A tryptophan on a helix of the threonylcarbamoyl-AMP synthase of Coxiella burnetii marks the site examined here, a surface where aromatic residues and prolines lie beside charged side chains. A nanobody directed at this site was altered one change at a time, and each trial was compared with the best design so far, called the baseline. All structures and binding effects described here were computed, and none was measured.

Target sequence: MDDYTQSINDAVKCLRQGGVIAYPTEAVYGLGCDPFNHDAVAQLLTIKKRSIKKGFILIASEWKQVEPLTEPIDPKALARVFDTWPGPFTWTFPASKEAPHWITGQHSTIAIRVTAHPLAKLLCQRFAGPLISSSANQEGEPPIRDVKILRLVFGNKIDKTLEGPLGPTHRPTPIRDAITGEILRL

Starting nanobody sequence: QVQLQESGGGLVQAGGSLRLSCTYSGQTSSITMLGWFRQAPGKERETVATIYVSSGKTQYADAVKGRFTISRDNAKDTVYLEMNSLKPEDTAVYYCASVNFGTSPRGGYNWGQGTQVTVSS

Computed backbone of the complex, before any changes:
Amino acid sequence: MDDYTQSINDAVKCLRQGGVIAYPTEAVYGLGCDPFNHDAVAQLLTIKKRSIKKGFILIASEWKQVEPLTEPIDPKALARVFDTWPGPFTWTFPASKEAPHWITGQHSTIAIRVTAHPLAKLLCQRFAGPLISSSANQEGEPPIRDVKILRLVFGNKIDKTLEGPLGPTHRPTPIRDAITGEILRL
Amino acid sequence: QVQLQESGGGLVQAGGSLRLSCTYSGQTSSITMLGWFRQAPGKERETVATIYVSSGKTQYADAVKGRFTISRDNAKDTVYLEMNSLKPEDTAVYYCASVNFGTSPRGGYNWGQGTQVTVSS
Repeated sequence: MDDYTQSINDAVKCLRQGGVIAYPTEAVYGLGCDPFNHDAVAQLLTIKKRSIKKGFILIASEWKQVEPLTEPIDPKALARVFDTWPGPFTWTFPASKEAPHWITGQHSTIAIRVTAHPLAKLLCQRFAGPLISSSANQEGEPPIRDVKILRLVFGNKIDKTLEGPLGPTHRPTPIRDAITGEILRL
Repeated sequence: QVQLQESGGGLVQAGGSLRLSCTYSGQTSSITMLGWFRQAPGKERETVATIYVSSGKTQYADAVKGRFTISRDNAKDTVYLEMNSLKPEDTAVYYCASVNFGTSPRGGYNWGQGTQVTVSS
């Protein structure tokens, strides 16, 4: 029987203290932190050598964790999004005023995934909120799928690593516009 | 499944007011968004007003902004549409609808039978 209880508890404690964690996702290891902790997000941007202008994807265990960060869209469009969730699909929504600018970057939208990955879901549930989900790589480098390589590349820059199996996909999740359905990234 | 029942439609003079009610039942804990839609003769169904269940955020069609108000009573499992300053172009069948999270395969999109609103000039 696989028991991740202590590892999840340690990762959640780290998140609440403003730390950066690594954790498995659908395709690759992700780096994440509390999206509402500005200092944690700044640390993550530094680790990734990433421009604040690019924004971040948020993952959640359920819609209500992220709904306040969005403005309402047409009900038929929302139902189409919900047909893909929980699942390995990222959608952009009109951002509400509650969405921090370091999450939206230079966009007027917020990118969200309600994940089906068991460990990522459990993290969001125990943290009781959404998490940043960014591929575990420095800007321009390939995403990392192997925890041993992750530890070699990032060393002590990551405060806690949650080890576990990746999901079944091999590419980063596609990103689509929730209003139009347009594919923004394959 | 969510079952939705509209009431409160009828005939009203231009400039008048009307309140629509929609009672919902069944798998109500999965409801994420409630809304009012309308379909006038010869036209496609259009969104009138929506409300997020959790946050209470609302959105309105431009044609009804400032005149219509959507609201929800959690205790009664009821969503309302208060319609003021009614115009003949508001004449339509009004539908209540819900969007549910976690119902597959087709988005958990439910609506009722509709209620007729007729605004006389």

Residues are numbered sequentially along each chain, without an antibody numbering scheme. In the starting model, the binder's CDR1 and CDR3 loops lay against the target's Trp63 and the helix running from Pro75 through Phe82. CDR2 followed the target from Glu67 to Pro72, while framework residues met the target's Asp74 and Pro75.

## Trial 1

Changing the binder's Phe101 to Ile, in CDR3, had a strongly negative predicted effect. The phenyl ring had nestled among the target's Trp63, Phe82, Trp85, Pro86 and Val114, whereas isoleucine reached only Phe82 and Trp85. A shorter, branched side chain probably could not fill this largely aromatic pocket. Contacts also shifted in CDR2.

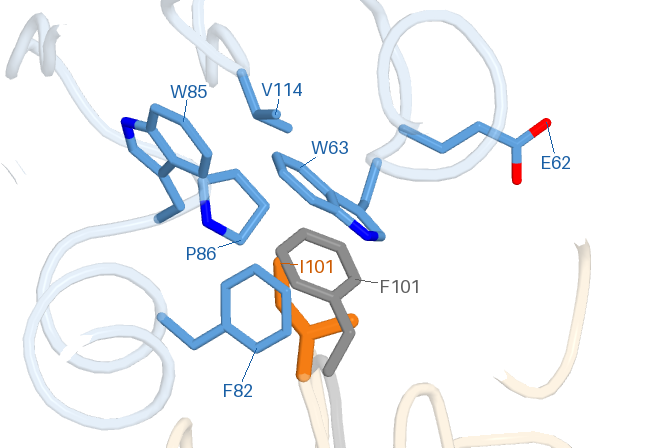
Phe101 (gray) to Ile (orange), with target residues in blue, including Trp63, Phe82, Trp85 and Pro86. Only one of the repeated predictions is pictured each time, with dashes for its possible hydrogen bonds; the text counts only contacts that most of the models share.

## Trial 2

The change of Ser55 to Tyr in the binder's CDR2 was expected to hurt greatly. Serine had formed hydrogen bonds with the target's Glu67, and the variant could not be placed reliably on the target. A bulky ring may not have fitted where a small hydroxyl group had approached the carboxylate.

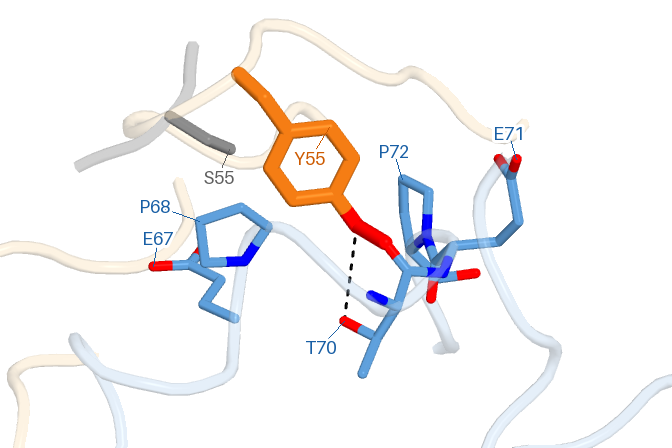
Ser55 to Tyr, shown with the target's Glu67, Pro68 and Thr70.

## Trial 3

For the binder's Phe101 to Leu, the predicted effect was strongly negative. No dependable model emerged to show what became of the contacts around the target's Phe82 and Trp85. Together with the isoleucine result, this suggested that the pocket needed the breadth of an aromatic ring as well as hydrophobicity.

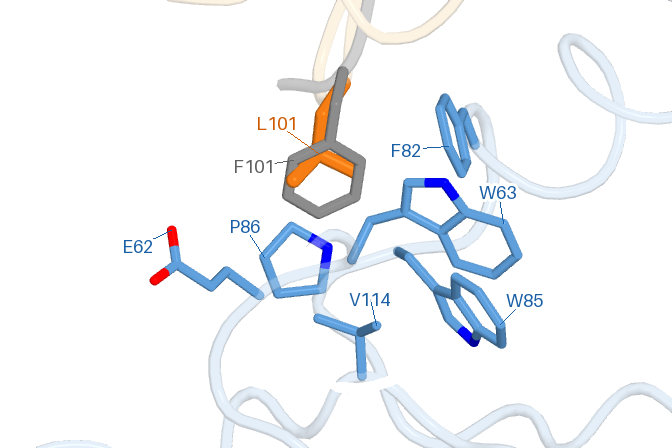
Phe101 to Leu, with the target's Trp63, Phe82, Trp85 and Val114.

## Trial 4

In the binder's CDR1, Met33 to Ala was expected to hurt severely. Methionine had stretched across the target's Pro72, Pro75 and Leu78; with alanine, the binding arrangement was uncertain. Trimming the side chain to a methyl group plausibly left a gap over this nonpolar patch.

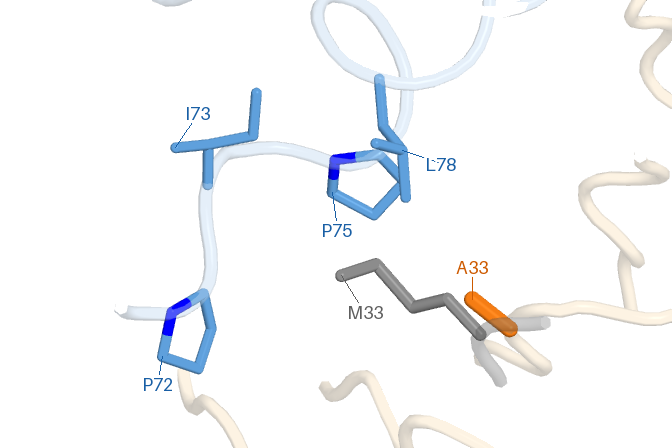
Met33 to Ala, beside the target's Pro72, Pro75 and Leu78.

## Trial 5

A large negative effect was predicted for Tyr52 to Lys in the binder's CDR2. Tyrosine had rested against the target's Trp63, Glu67, Glu71 and Pro72 and formed a hydrogen bond with Thr70. Although lysine could in principle pair with the glutamates, the variant had no well-defined placement. Its thin, flexible chain may have been a poor substitute for a flat ring.

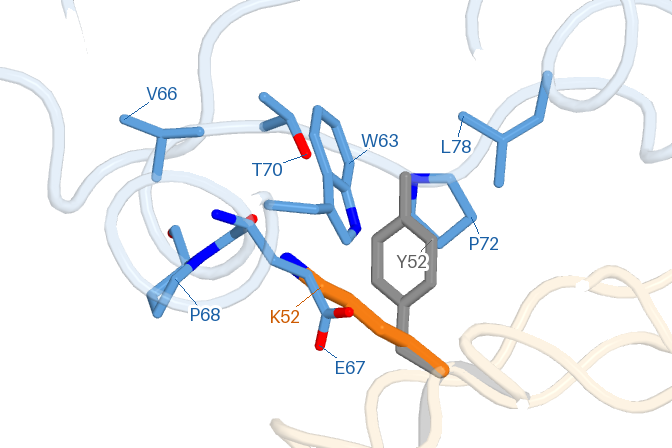
Tyr52 to Lys, overlaid on the baseline pose, with the target's Trp63, Glu67, Thr70 and Pro72.

## Trial 6

Changing the binder's Tyr52 to Asn was expected to hurt greatly. The complex could not be modelled with confidence. Asparagine can form hydrogen bonds, but it was probably too short to reach the target's Thr70 or cover Pro72 as tyrosine had.

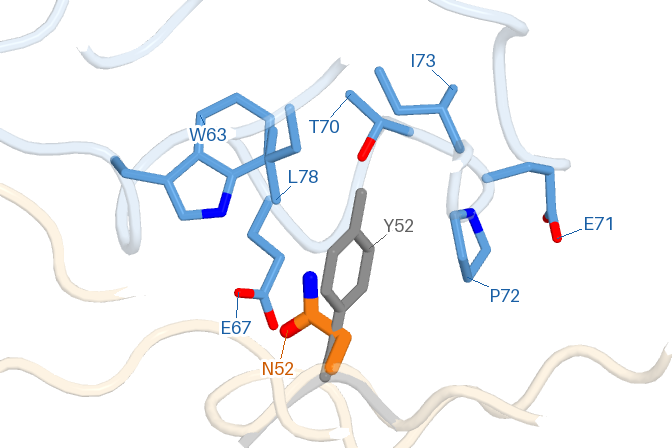
Tyr52 to Asn, overlaid on the baseline pose, with the target's Glu67, Thr70 and Pro72.

## Trial 7

The predicted effect of Thr32 to His, in the binder's CDR1, was negative. Histidine kept threonine's contacts with the target's Trp63 and Phe82 and added Lys64, but the binder's Phe101 lost touch with the target's Val114. The rigid imidazole may have disturbed the seating of that phenyl ring.

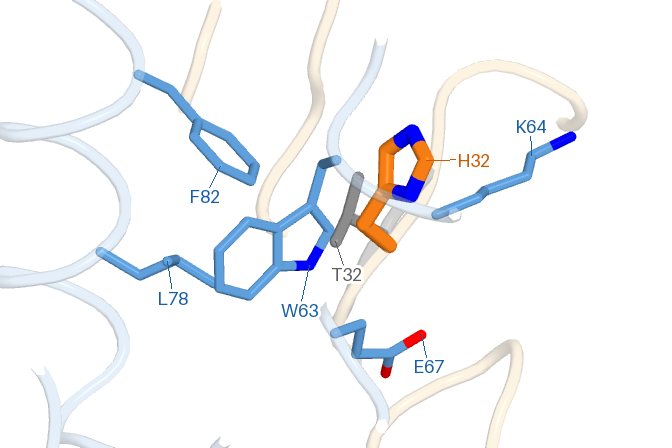
Thr32 to His, with the target's Trp63, Lys64 and Phe82.

## Trial 8

Changing Ser54 to Leu in the binder's CDR2 was expected to help, and this variant became the baseline. Serine had only grazed the target's Lys64 and Glu67, while leucine packed against both and against Pro68. The gain probably came from covering the proline and the hydrocarbon stems of the charged residues. The binder's Tyr52 also shifted, exchanging the target's Trp63 for Leu78 and moving its hydrogen bond from Thr70 to the backbone of Ile73.

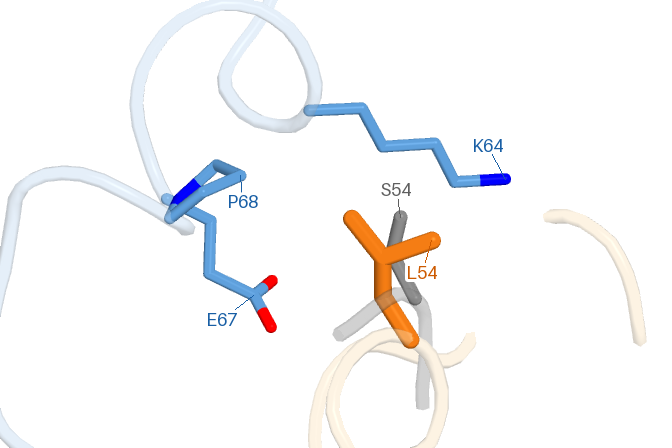
Ser54 to Leu, with the target's Lys64, Glu67 and Pro68.

## Trial 9

Repeated with Leu54 in place, the binder's Tyr52 to Asn again had a strongly negative predicted effect. It removed a ring that now touched the target's Glu67, Pro72 and Leu78, and no reliable complex resulted. The added packing from leucine apparently could not compensate.

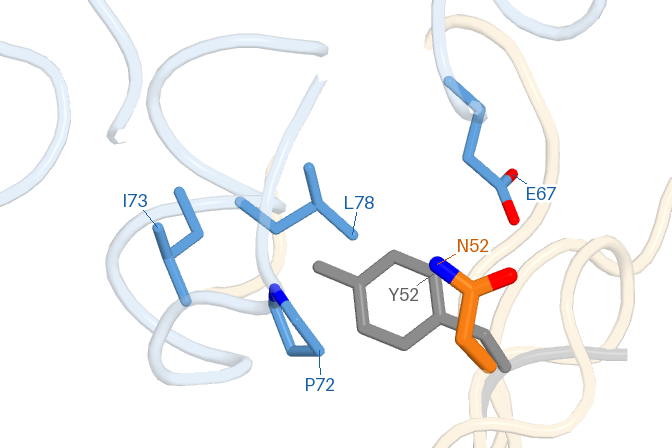
Tyr52 to Asn, overlaid on the baseline pose, with the target's Glu67, Pro72, Ile73 and Leu78.

## Trial 10

The binder's Leu54 to Phe was predicted to make little difference, so leucine stayed. Phenylalanine retained the target's Lys64 and Glu67, traded Pro68 for Trp63 and gained a backbone hydrogen bond with Glu67. The binder's Tyr52 returned to the target's Trp63 and Thr70. Either hydrophobic side chain seemed able to cover this part of the site.

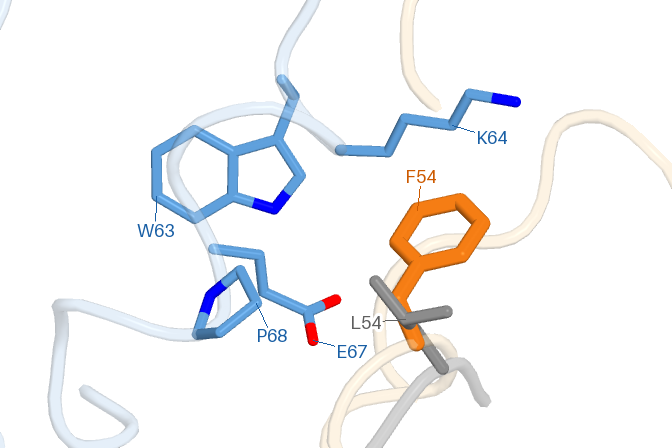
Leu54 to Phe, among the target's Trp63, Lys64, Glu67 and Pro68.

## Trial 11

In the binder's CDR3, Tyr109 to Glu was expected to hurt. Tyrosine had lain against the target's Pro75 and Ala79 and formed hydrogen bonds to the backbone of Pro75 and Lys76. Glutamate touched Lys76 and Ala79 but lost those bonds and the Pro75 contact, and it formed no salt bridge with the lysine. Placing an unpaired charge against this helix was probably costly.

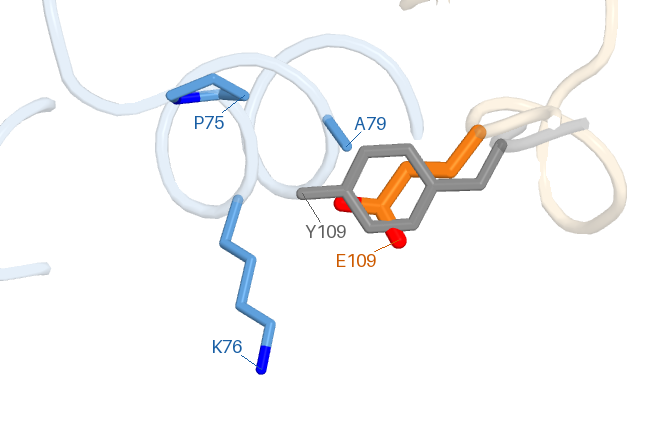
Tyr109 to Glu, with the target's Pro75, Lys76 and Ala79.

## Trial 12

For Thr50 to Met in the binder's CDR2, the predicted effect was strongly negative. Threonine had sat against the target's Pro75. The variant's position on the target was too uncertain for contacts to explain the result.

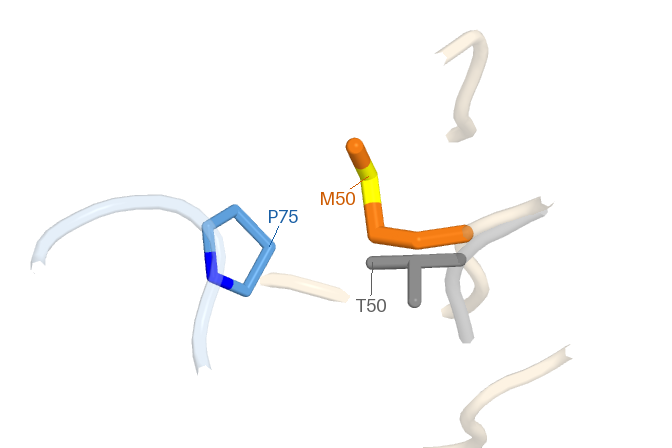
Thr50 to Met, beside the target's Pro75.

## Trial 13

Changing the binder's Tyr109 to Ile had a positive predicted effect, and it joined Leu54 in the baseline. Isoleucine gave up tyrosine's hydrogen bonds and its contact with the target's Ala79, packing against Pro75 and Lys76. Elsewhere in CDR3, Arg106 gained a contact with the target's Asp83 and a hydrogen bond to the backbone of Pro86. The benefit may have come from a compact nonpolar fit, from resettling of the loop, or from both.

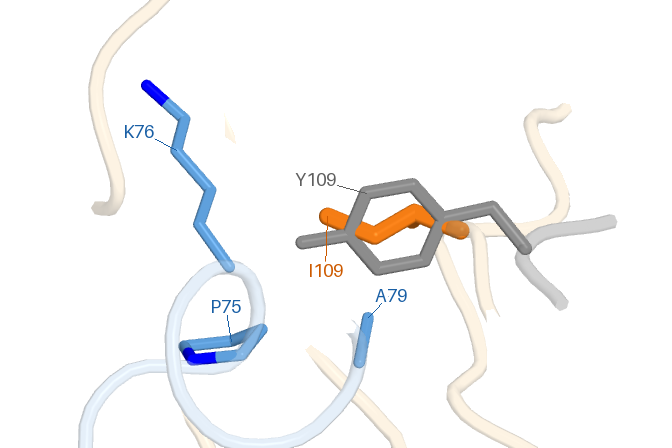
Tyr109 to Ile, with the target's Pro75, Lys76 and Ala79.

## Trial 14

On the new baseline, the binder's Thr50 to Met was predicted to be roughly neutral and was not kept. Methionine extended beyond the target's Pro75 to Pro72, Ile73 and Asp74. Possibly offsetting this, the binder's Leu54 lost the target's Glu67, and the binder's Arg106 lost its bond to the target's Pro86. Only position 109 distinguished this variant from that of trial 12, and the contacts did not reveal why the outcomes differed so much.

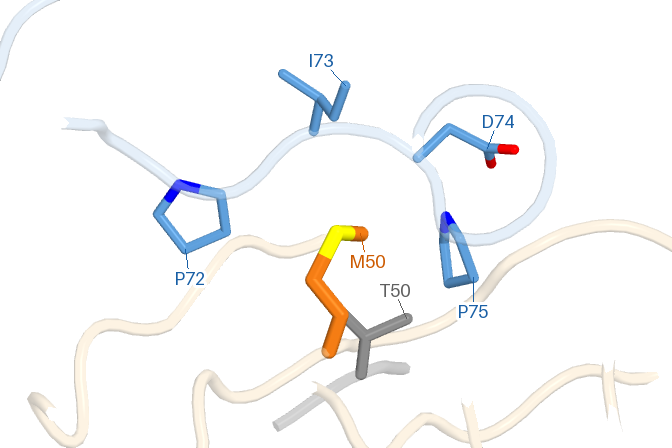
Thr50 to Met, with the target's Pro72, Ile73, Asp74 and Pro75.

## Trial 15

The change of the binder's Tyr52 to Asp was expected to hurt severely. No trustworthy arrangement of the complex was found. Aspartate probably lacked the reach to bond with the backbone of the target's Ile73, and its charge may have been repelled by the target's Glu67.

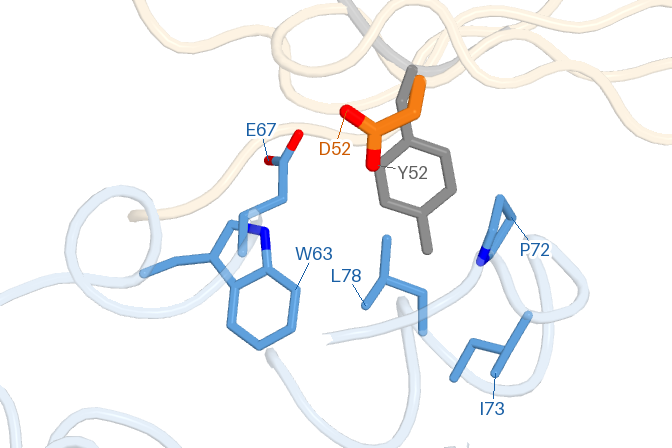
Tyr52 to Asp, overlaid on the baseline pose, with the target's Glu67, Pro72 and Ile73.

## Trial 16

Predicted binding was essentially unchanged by the binder's Tyr52 to Arg, and tyrosine was retained. Arginine kept contact with the target's Glu67 and Pro72, and replaced the Ile73 and Leu78 interactions with a salt bridge to Glu67 and hydrogen bonds to Glu67 and Thr70. Meanwhile, the binder's Leu54 lost the target's Glu67 and Pro68. The flat guanidinium group may have stood in for tyrosine better than lysine could, although lysine was tried on an earlier baseline.

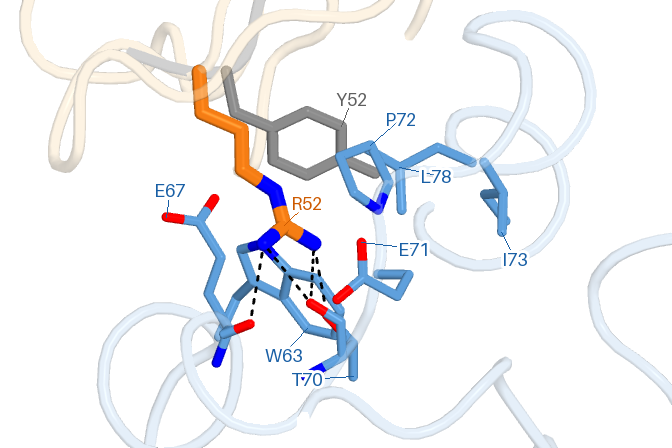
Tyr52 to Arg, with the target's Glu67, Thr70 and Pro72.

## Trial 17

A negative effect was predicted for the binder's Tyr52 to Phe. The ring still met the target's Glu67 and Pro72 and added Glu71, but the Leu78 contact and the hydrogen bond to the Ile73 backbone disappeared. Since the side chains differ only by a hydroxyl group, that polar tip probably helped to anchor the ring.

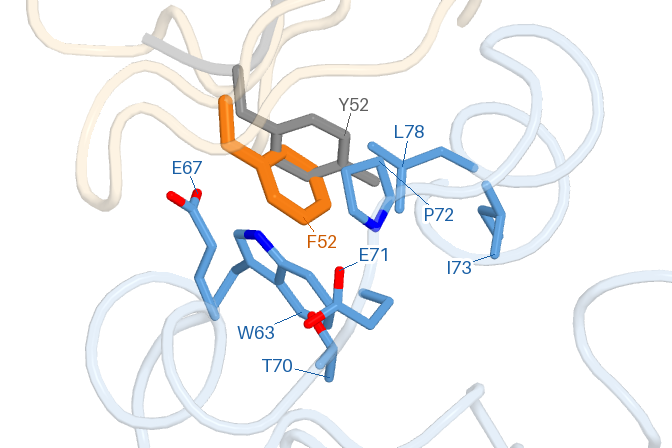
Tyr52 to Phe, with the target's Glu67, Glu71, Pro72 and Ile73.

## Trial 18

Changing the binder's Thr32 to Arg was expected neither to help nor to hurt appreciably, so the baseline stood. Arginine preserved the packing against the target's Trp63 and Phe82 and formed a salt bridge with Glu62, but it also lay against the positively charged Lys64. Attraction and repulsion may have roughly cancelled.

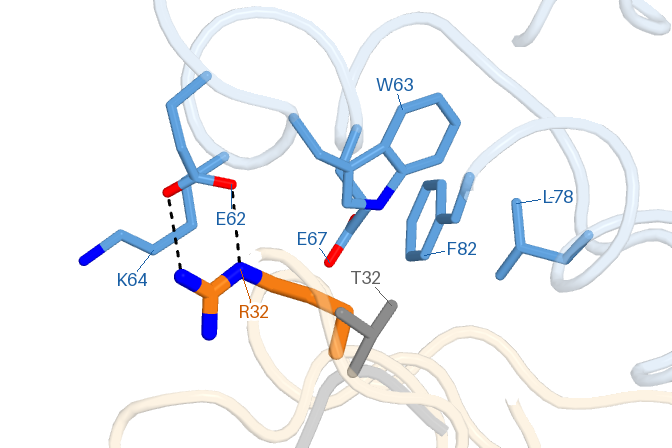
Thr32 to Arg, with the target's Glu62, Trp63, Lys64 and Phe82.

## The final design and the target's preferences

The best design carried Ser54 to Leu and Tyr109 to Ile, whose combined predicted effect relative to the start was strongly positive. Its interface was modelled with confidence.

Final nanobody sequence: QVQLQESGGGLVQAGGSLRLSCTYSGQTSSITMLGWFRQAPGKERETVATIYVLSGKTQYADAVKGRFTISRDNAKDTVYLEMNSLKPEDTAVYYCASVNFGTSPRGGINWGQGTQVTVSS

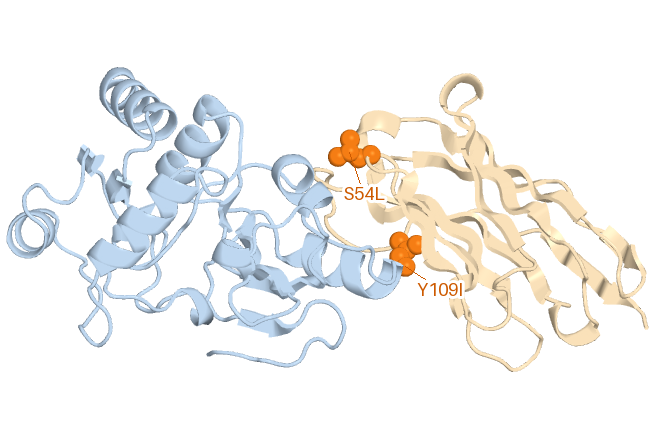
The whole final complex, with the target in pale blue, the binder in pale orange and its changed side chains, Leu54 and Ile109, as orange spheres.

The predictions favored a binder anchored by an aromatic ring, Phe101, in the pocket lined by the target's Trp63, Phe82 and Trp85, and by a long nonpolar side chain, Met33, over the target's Pro75 and Leu78. At binder position 52 they favored a long side chain with a flat group able to donate hydrogen bonds, either tyrosine or arginine. The gains came from hydrophobic residues: leucine at binder position 54, matched by phenylalanine, against the target's Lys64 and Glu67, and isoleucine at binder position 109 against the target's Pro75 and Lys76.

Small polar residues sufficed at binder positions 32, 50 and 55, where none of the larger replacements improved predicted binding. The predictions argued against histidine at 32 and tyrosine at 55, and methionine at 50 was neutral at best. They also favored avoiding leucine or isoleucine at 101, alanine at 33, glutamate at 109, and asparagine, aspartate, lysine or, less severely, phenylalanine at 52.